Q: What is the target?

A: It is a C-C motif chemokine from catfishes (Siluroidei), possibly just one domain of the protein.

Q: Here are the starting sequences.

Target: MDFKILLLLLCITFISVQGEAPRCCLSTAPVSRRMLRDVEDFYIQSSNGRCDIDALVLLIRGKKLCAPLWQLKPVERIITIKMAGRFPSPN

Binder, a 73-residue minibinder: PPDEELAVENLKRVKSYLKNKKFGISKDLAADLLKIVSDISKLAAKSEDKEFKKIVKKEVSEIIKLLKEKVEN

Computed backbone of the complex, before any changes:
């Protein structure tokens, strides 16, 4: 067995096993306030990485949505309100 | 007292959110959650209920550890 062919097959296998990278958002559209209330998680897609545009990636009801970055603050506020519950502030 | 029960419930909610979070956390969100935790720590500092203080100390410690793990730079 040719050792160089084995090394090539190993390289191809490693490339293939890096596998299913999450698909980048190709465009964004504002997400309705009603839908933002159901946000479960989010992350920032950066144009400085392997993706072409910046996007706020939202996980809502098990689905990925691509939002513009300006919706980051609304999302953070919604999550903070959910976490605060009905706890009375000392101040 | 109801305020202390709500405080513990809120800490456990923050902890559960951070444990279930799949991605890193933004600095602004981390600061907002830390404010909630800080306000509850102040309530615990004023309380004479030793069991409440013990629970808050434990939950806050766990939340701080999770926040450090999730913070994006």
């Amino acid at each position: 067995m040719d050792f160089k062919i084995l090394l090539l097959l190993l390289c191809i296998t490693f490339i293939s096993v890096q596998g299913e990278a999450p698909r980048c958002c190709l465009s964004t559209a504002p997400v309705s306030r009603r839908m933002l209330r159901d946000v479960e998680d989010f992350y920032i897609q950066s144009s400085n990485g392997r993706c072409d545009i910046d996007a706020l990636v939202l996980l809502i009801r098990g689905k990925k949505l691509c939002a513009p970055l300006w919706q980051l603050k609304p999302v953070e506020r919604i999550i903070t309100i959910k976490m605060a519950g009905r706890f009375p502030s000392p101040n | 007292p109801p305020d202390e029960e709500l405080a513990v419930e809120n800490l456990k909610r923050v902890k559960s959110y951070l444990k279930n979070k799949k991605f890193g956390i933004s600095k602004d969100l981390a600061a907002d959650l830390l404010k909630i935790v800080s306000d509850i720590s102040k309530l615990a500092a004023k309380s004479e209920d030793k069991e409440f203080k013990k629970i808050v100390k434990k939950e806050v410690s766990e939340i701080i550890k999770l926040l450090k793990e999730k913070v994006e730079n």

Where do they meet?

A: The site on the target spans a strand from Glu40 to Tyr43, a helix from Glu76 to Ala84, and the following loop out to Pro90. Two binder helices and their connecting loop lie against it. All structures and binding outcomes here are computed predictions, not measurements.

Q: Mutations go into the binder's best design so far, the incumbent. What about glutamate in place of Leu6, serine in place of Asn10, tryptophan in place of Val14 and aspartate in place of Gly24?

A: Asn10 hydrogen-bonds to the target's Ala84 backbone and Val14 rests on its Met83; the others only graze it. This variant is expected to be a far weaker binder. It has no reliable pose, though tryptophan may crowd Met83.

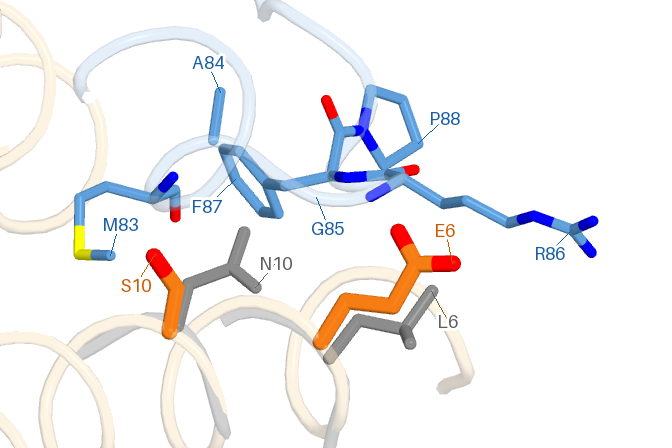
Serine in place of Asn10 and glutamate in place of Leu6, overlaid on the earlier pose near target Met83 to Pro88, with old side chains gray, new ones orange and target residues blue. Only one of the repeated predictions is pictured each time, with dashes for its possible hydrogen bonds; the text follows the consensus of the predictions, so the two can differ.

Q: And leucine in place of Gly24, tyrosine in place of Asp32 and methionine in place of Leu43?

A: Gly24 brushes the target's Phe42, Asp32 hydrogen-bonds to its Thr80, and Leu43 meets its Phe87. A much weaker binder is expected. Its placement is too uncertain to show why.

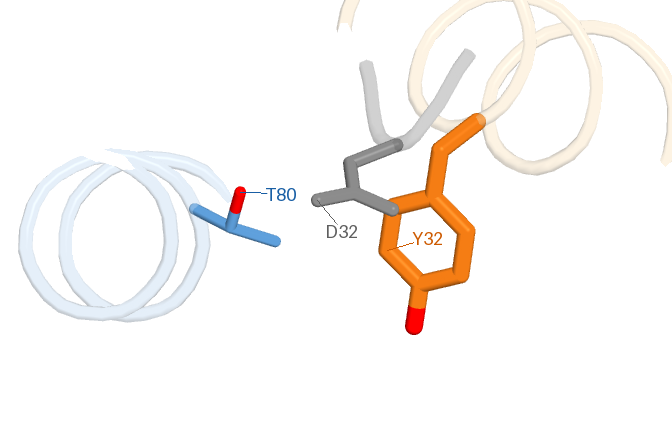
Tyrosine in place of Asp32, overlaid on the earlier pose by target Thr80.

Q: Suppose we put glutamine in place of Ala7, isoleucine in place of Arg13 and tryptophan in place of Phe23?

A: Ala7 touches the target's Phe87, Arg13 hydrogen-bonds to its Met83 backbone, and Phe23 lies on its Asp41 and Tyr43. We expect a far weaker binder, without a dependable pose. Isoleucine's inability to make arginine's hydrogen bond may contribute.

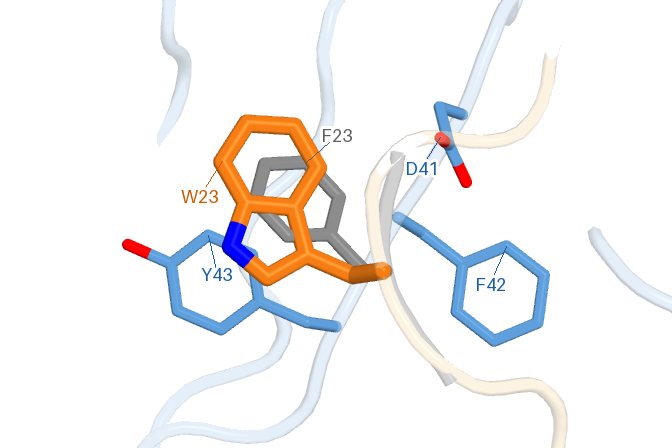
Tryptophan in place of Phe23, overlaid on the earlier pose by target Asp41 to Tyr43.

Q: What does arginine in place of Lys21 do?

A: Lys21, in the loop, forms a salt bridge with the target's Asp41. The variant is expected to be a weaker binder. Arginine keeps the bridge and reaches the target's Phe42 backbone, and binder Tyr17 gains a hydrogen bond to Asp41. But binder Lys22 and Phe23 lose their backbone bonds to Asp41, which may outweigh those gains.

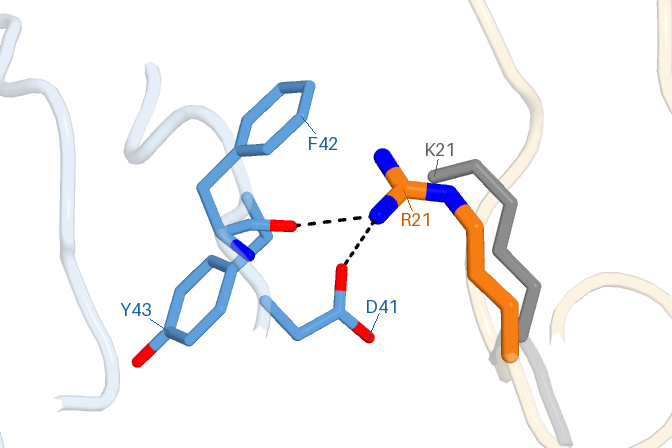
Arginine in place of Lys21 by target Asp41 to Tyr43, with the old binder overlaid on the new pose.

Q: How about phenylalanine in place of Tyr17, tyrosine in place of Lys21, methionine in place of Phe23 and valine in place of Leu29?

A: Besides the loop contacts, Tyr17 covers the target's Ile79 and Met83, and Leu29 its Phe42, Glu76 and Ile79. The expectation is a much weaker binder. No clear pose emerges, and the four effects cannot be separated.

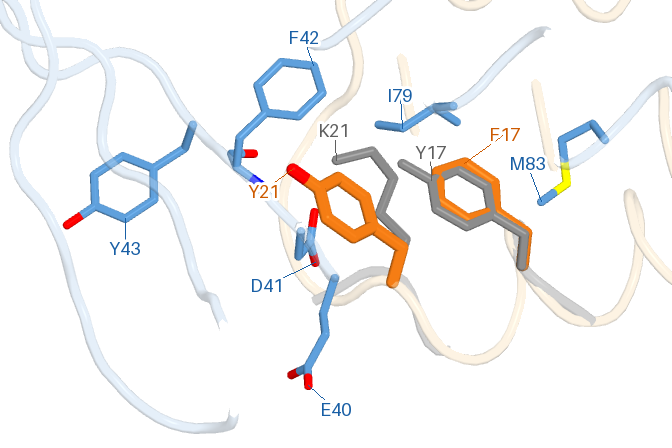
Phenylalanine in place of Tyr17 and tyrosine in place of Lys21, overlaid on the earlier pose near target Asp41, Ile79 and Met83.

Q: Take leucine in place of Val14, isoleucine in place of Lys21 and tryptophan in place of Phe23.

A: The originals touch the target's Met83, Asp41 and Tyr43. This is expected to be a far weaker binder. Leucine keeps Met83, and tryptophan spreads onto the target's Phe42, Val57 and Leu59. However, the salt bridge goes, as do hydrogen bonds from binder Arg13 and Asp32, and extra packing apparently cannot compensate.

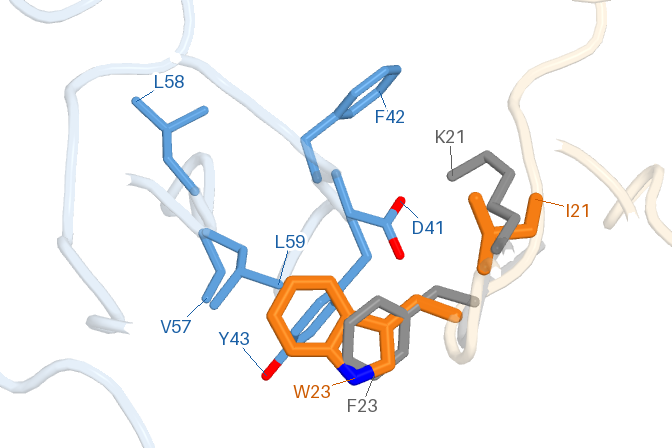
Tryptophan in place of Phe23 and isoleucine in place of Lys21, near target Asp41, Tyr43, Val57 and Leu59.

Q: What about aspartate in place of Leu6, glycine in place of Ala7 and phenylalanine in place of Leu33?

A: Leu6 and Ala7 sit by the target's Phe87, and Leu33 on its Met83. A stronger binder is expected, and it becomes the incumbent. Phe33 reaches both Ile79 and Met83 of the target, while Asp6 and Gly7 make no lasting contact. Fuller coverage of that hydrophobic patch is a plausible reason, though the mutations come together.

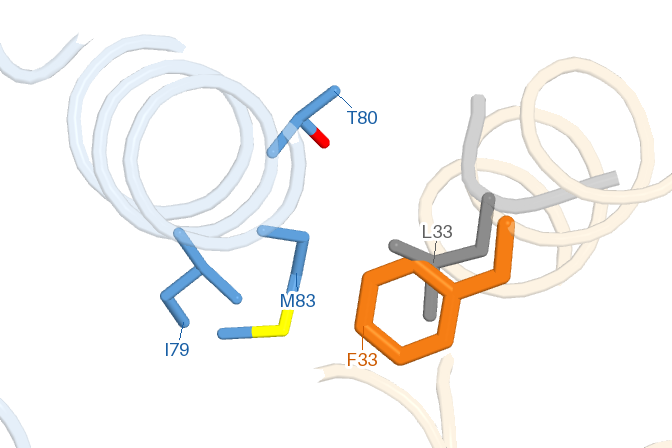
Phenylalanine in place of Leu33, by target Ile79, Thr80 and Met83.

Q: And lysine in place of Phe23, alanine in place of Phe33 and leucine in place of Ile36?

A: The two rings cover the target's strand and helix respectively, while Ile36 skims its Thr80 and Met83. We expect a much weaker binder. The pose is unresolved, but removing both rings probably strips away important packing.

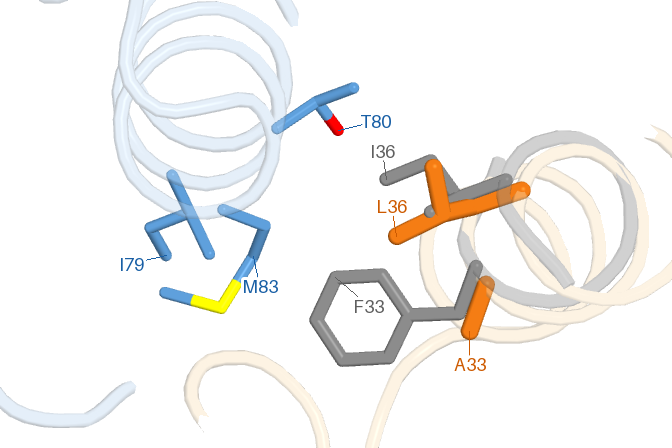
Alanine in place of Phe33 and leucine in place of Ile36, overlaid on the earlier pose near target Ile79, Thr80 and Met83.

Q: What about just leucine in place of Phe23?

A: Phe23 lies against the target's Asp41 and Tyr43. The variant is expected to be a far weaker binder, with no trustworthy pose. Hydrophobicity alone seems insufficient here; a flat ring may fit better.

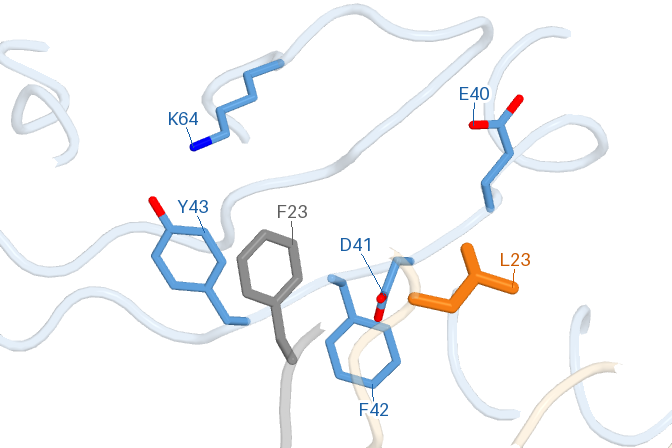
Leucine in place of Phe23, overlaid on the earlier pose near target Asp41 and Tyr43.

Q: And valine in place of Leu29?

A: Leu29, in the second helix, spans the target's Phe42, Glu76 and Ile79. A far weaker binder is expected, with uncertain placement. Valine may be too short to bridge strand and helix, and it is also a poorer helix former.

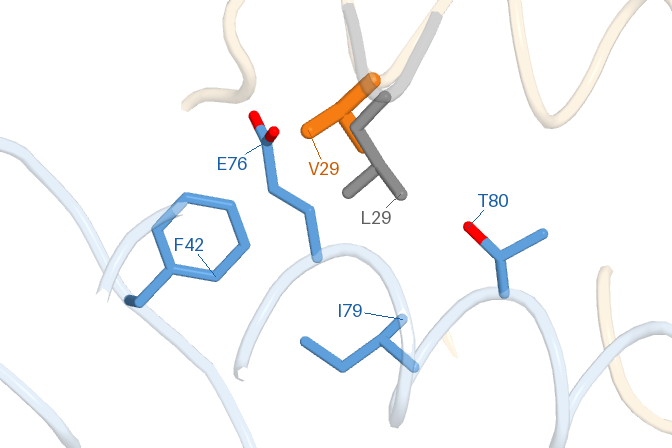
Valine in place of Leu29, near target Phe42, Glu76 and Ile79.

Q: How does alanine in place of Asn10 fare?

A: In the incumbent, Asn10 rests on the target's Ala84 without its original hydrogen bond. This variant is expected to be a stronger binder and takes over. Alanine only brushes the target, but binder Pro2 and Asp6 now reach its Arg86, and Pro2 its Phe87. A small, helix-friendly residue may let the first helix settle closer.

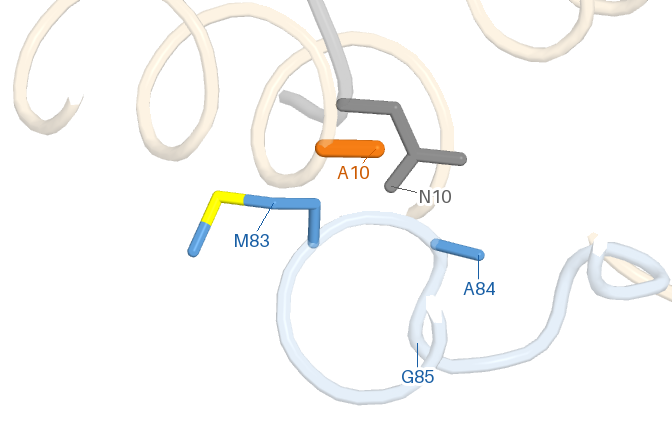
Alanine in place of Asn10, by target Met83, Ala84 and Gly85.

Q: What about serine in place of Arg13?

A: Arg13 lies on the target's Met83 and hydrogen-bonds to its Lys82 and Met83 backbone. Expect a much weaker binder. No convincing pose appears; serine is probably too short to reach the end of that helix.

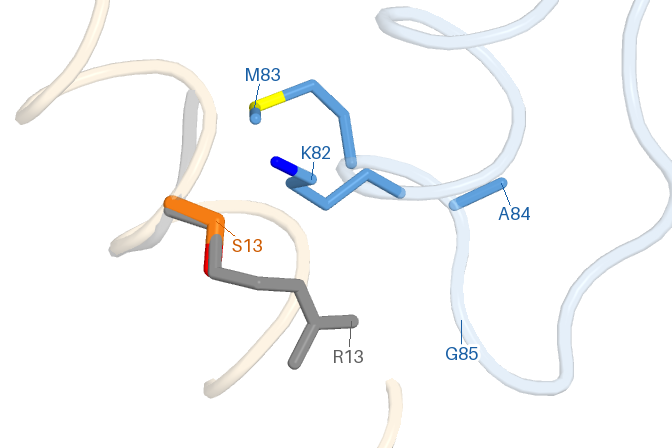
Serine in place of Arg13, overlaid on the earlier pose near target Lys82 to Gly85.

Q: Consider isoleucine in place of Val14, arginine in place of Lys21, tyrosine in place of Phe23 and proline in place of Asp28.

A: The first three contact the target's Met83, Asp41 and Tyr43. Asp28 pairs with its Lys73 but sits near its like-charged Glu76. The result is expected to be a stronger binder and becomes the incumbent. Ile14 keeps Met83, Arg21 the salt bridge and Tyr23 the Tyr43 contact, while binder Tyr17 bonds to Asp41. Proline removes the repulsion and may suit the second helix's start. Arginine alone fared worse earlier, so context seems to matter, and no single mutation earns the credit.

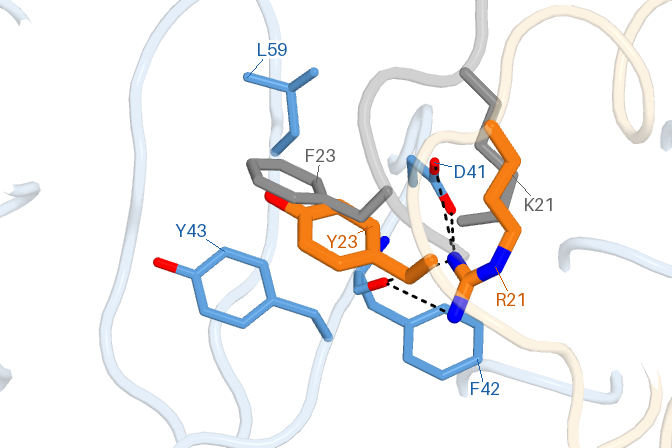
Tyrosine in place of Phe23 and arginine in place of Lys21, near target Asp41 to Tyr43 and Leu59.

Q: What does tyrosine in place of Pro2 do?

A: Pro2 touches the target's Arg86 and Phe87. The variant is expected to be about as strong a binder, so the incumbent stays. Tyrosine meets the target's Phe87 and Pro88, but binder Asp6 loses its salt bridge to Arg86, perhaps an even trade.

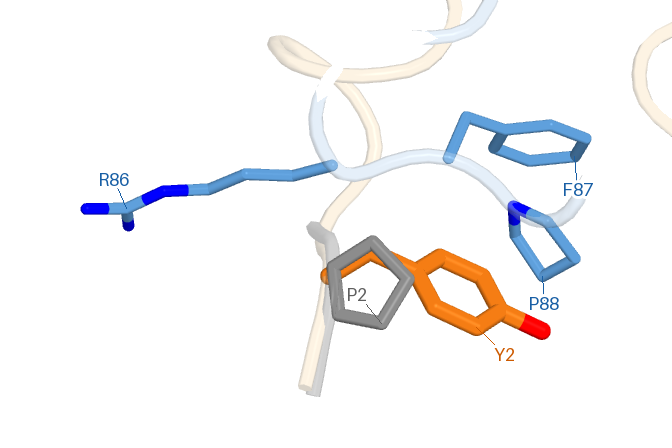
Tyrosine in place of Pro2, by target Arg86, Phe87 and Pro88.

Q: And phenylalanine in place of Tyr17, glutamine in place of Arg21 and asparagine in place of Asp32?

A: Tyr17 and Arg21 both bond to the target's Asp41, and Asp32 rests on its Thr80 and Pro90. We expect neither a stronger nor a weaker binder, and the incumbent stands. Phe17 keeps the target's Ile79 and Met83 covered, Gln21 hydrogen-bonds to its Glu40 backbone, and Asn32 to its Thr80. These new bonds may offset those lost.

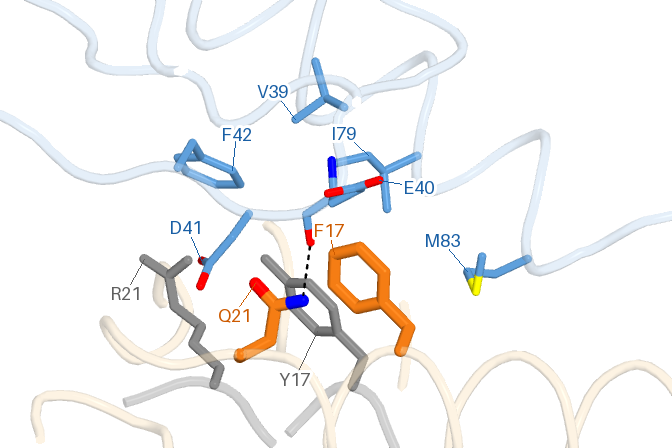
Phenylalanine in place of Tyr17 and glutamine in place of Arg21, near target Glu40, Asp41, Ile79 and Met83.

Q: How about glutamine in place of Arg13?

A: Arg13 still bonds to the target's Lys82 and Met83 backbone. A comparable binder is expected, leaving the incumbent in place. Glutamine makes the same bonds, suggesting that reach and hydrogen donation matter more than charge.

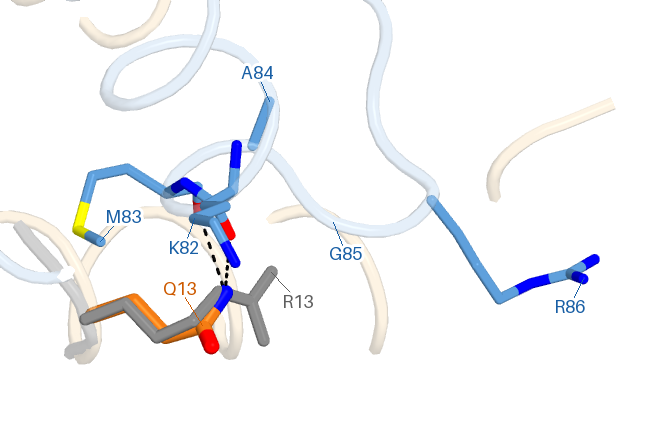
Glutamine in place of Arg13, near target Lys82 to Arg86.

Q: What about tyrosine in place of Pro2, glutamate in place of Asp6, and tyrosines in place of Ile40 and Leu43?

A: Pro2 and Asp6 contact the target's Arg86, while Pro2, Ile40 and Leu43 surround its Phe87. This is expected to be a far weaker binder. Glu6 keeps the salt bridge and the tyrosines at 2 and 40 touch Phe87, but the one at 43 has no stable contact. Crowding is possible, though the contacts hardly explain so large a drop.

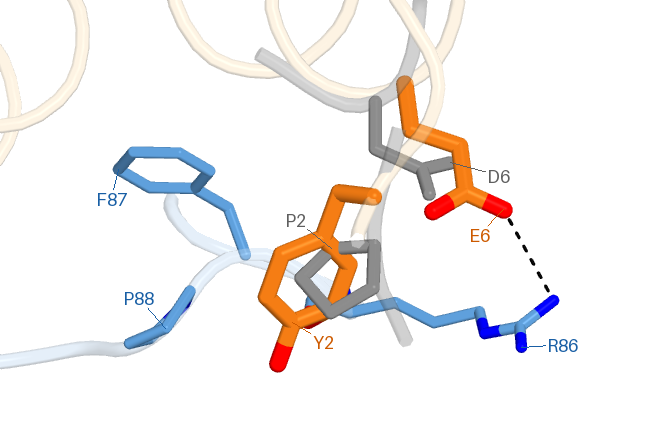
Tyrosine in place of Pro2 and glutamate in place of Asp6, by target Arg86, Phe87 and Pro88.

Q: Which design is best overall?

A: The incumbent, which carries the mutations to Asp6, Gly7, Ala10, Ile14, Arg21, Tyr23, Pro28 and Phe33. It is expected to be a far stronger binder than the start, with a confidently predicted interface.

Its sequence is: PPDEEDGVEALKRIKSYLKNRKYGISKPLAADFLKIVSDISKLAAKSEDKEFKKIVKKEVSEIIKLLKEKVEN

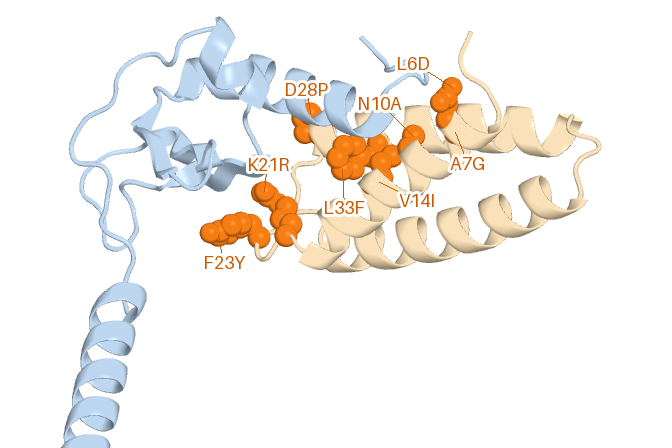
The whole final complex, with the target pale blue, the binder pale orange and side chains that differ from the start as orange spheres.

Q: So what does this target want from a binder?

A: The predictions favor hydrophobic cover for the target's Ile79 and Met83, supplied by binder Ile14 and rings at 17 and 33. They favor leucine at binder position 29 against the target's Phe42, a small residue at 10, and a long hydrogen-bond donor at 13 for the end of the target's helix.

Along the target's strand, they favor phenylalanine or tyrosine at binder position 23 and a long polar side chain at 21. At the target's loop, binder Asp6 pairs with Arg86, while Ile40 and Leu43 flank Phe87.

They disfavor serine at binder position 13, leucine at 23 and valine at 29, each costly alone. Tryptophan at 14 or 23 and tyrosines at 40 and 43 also deserve caution, though they appear only alongside other mutations.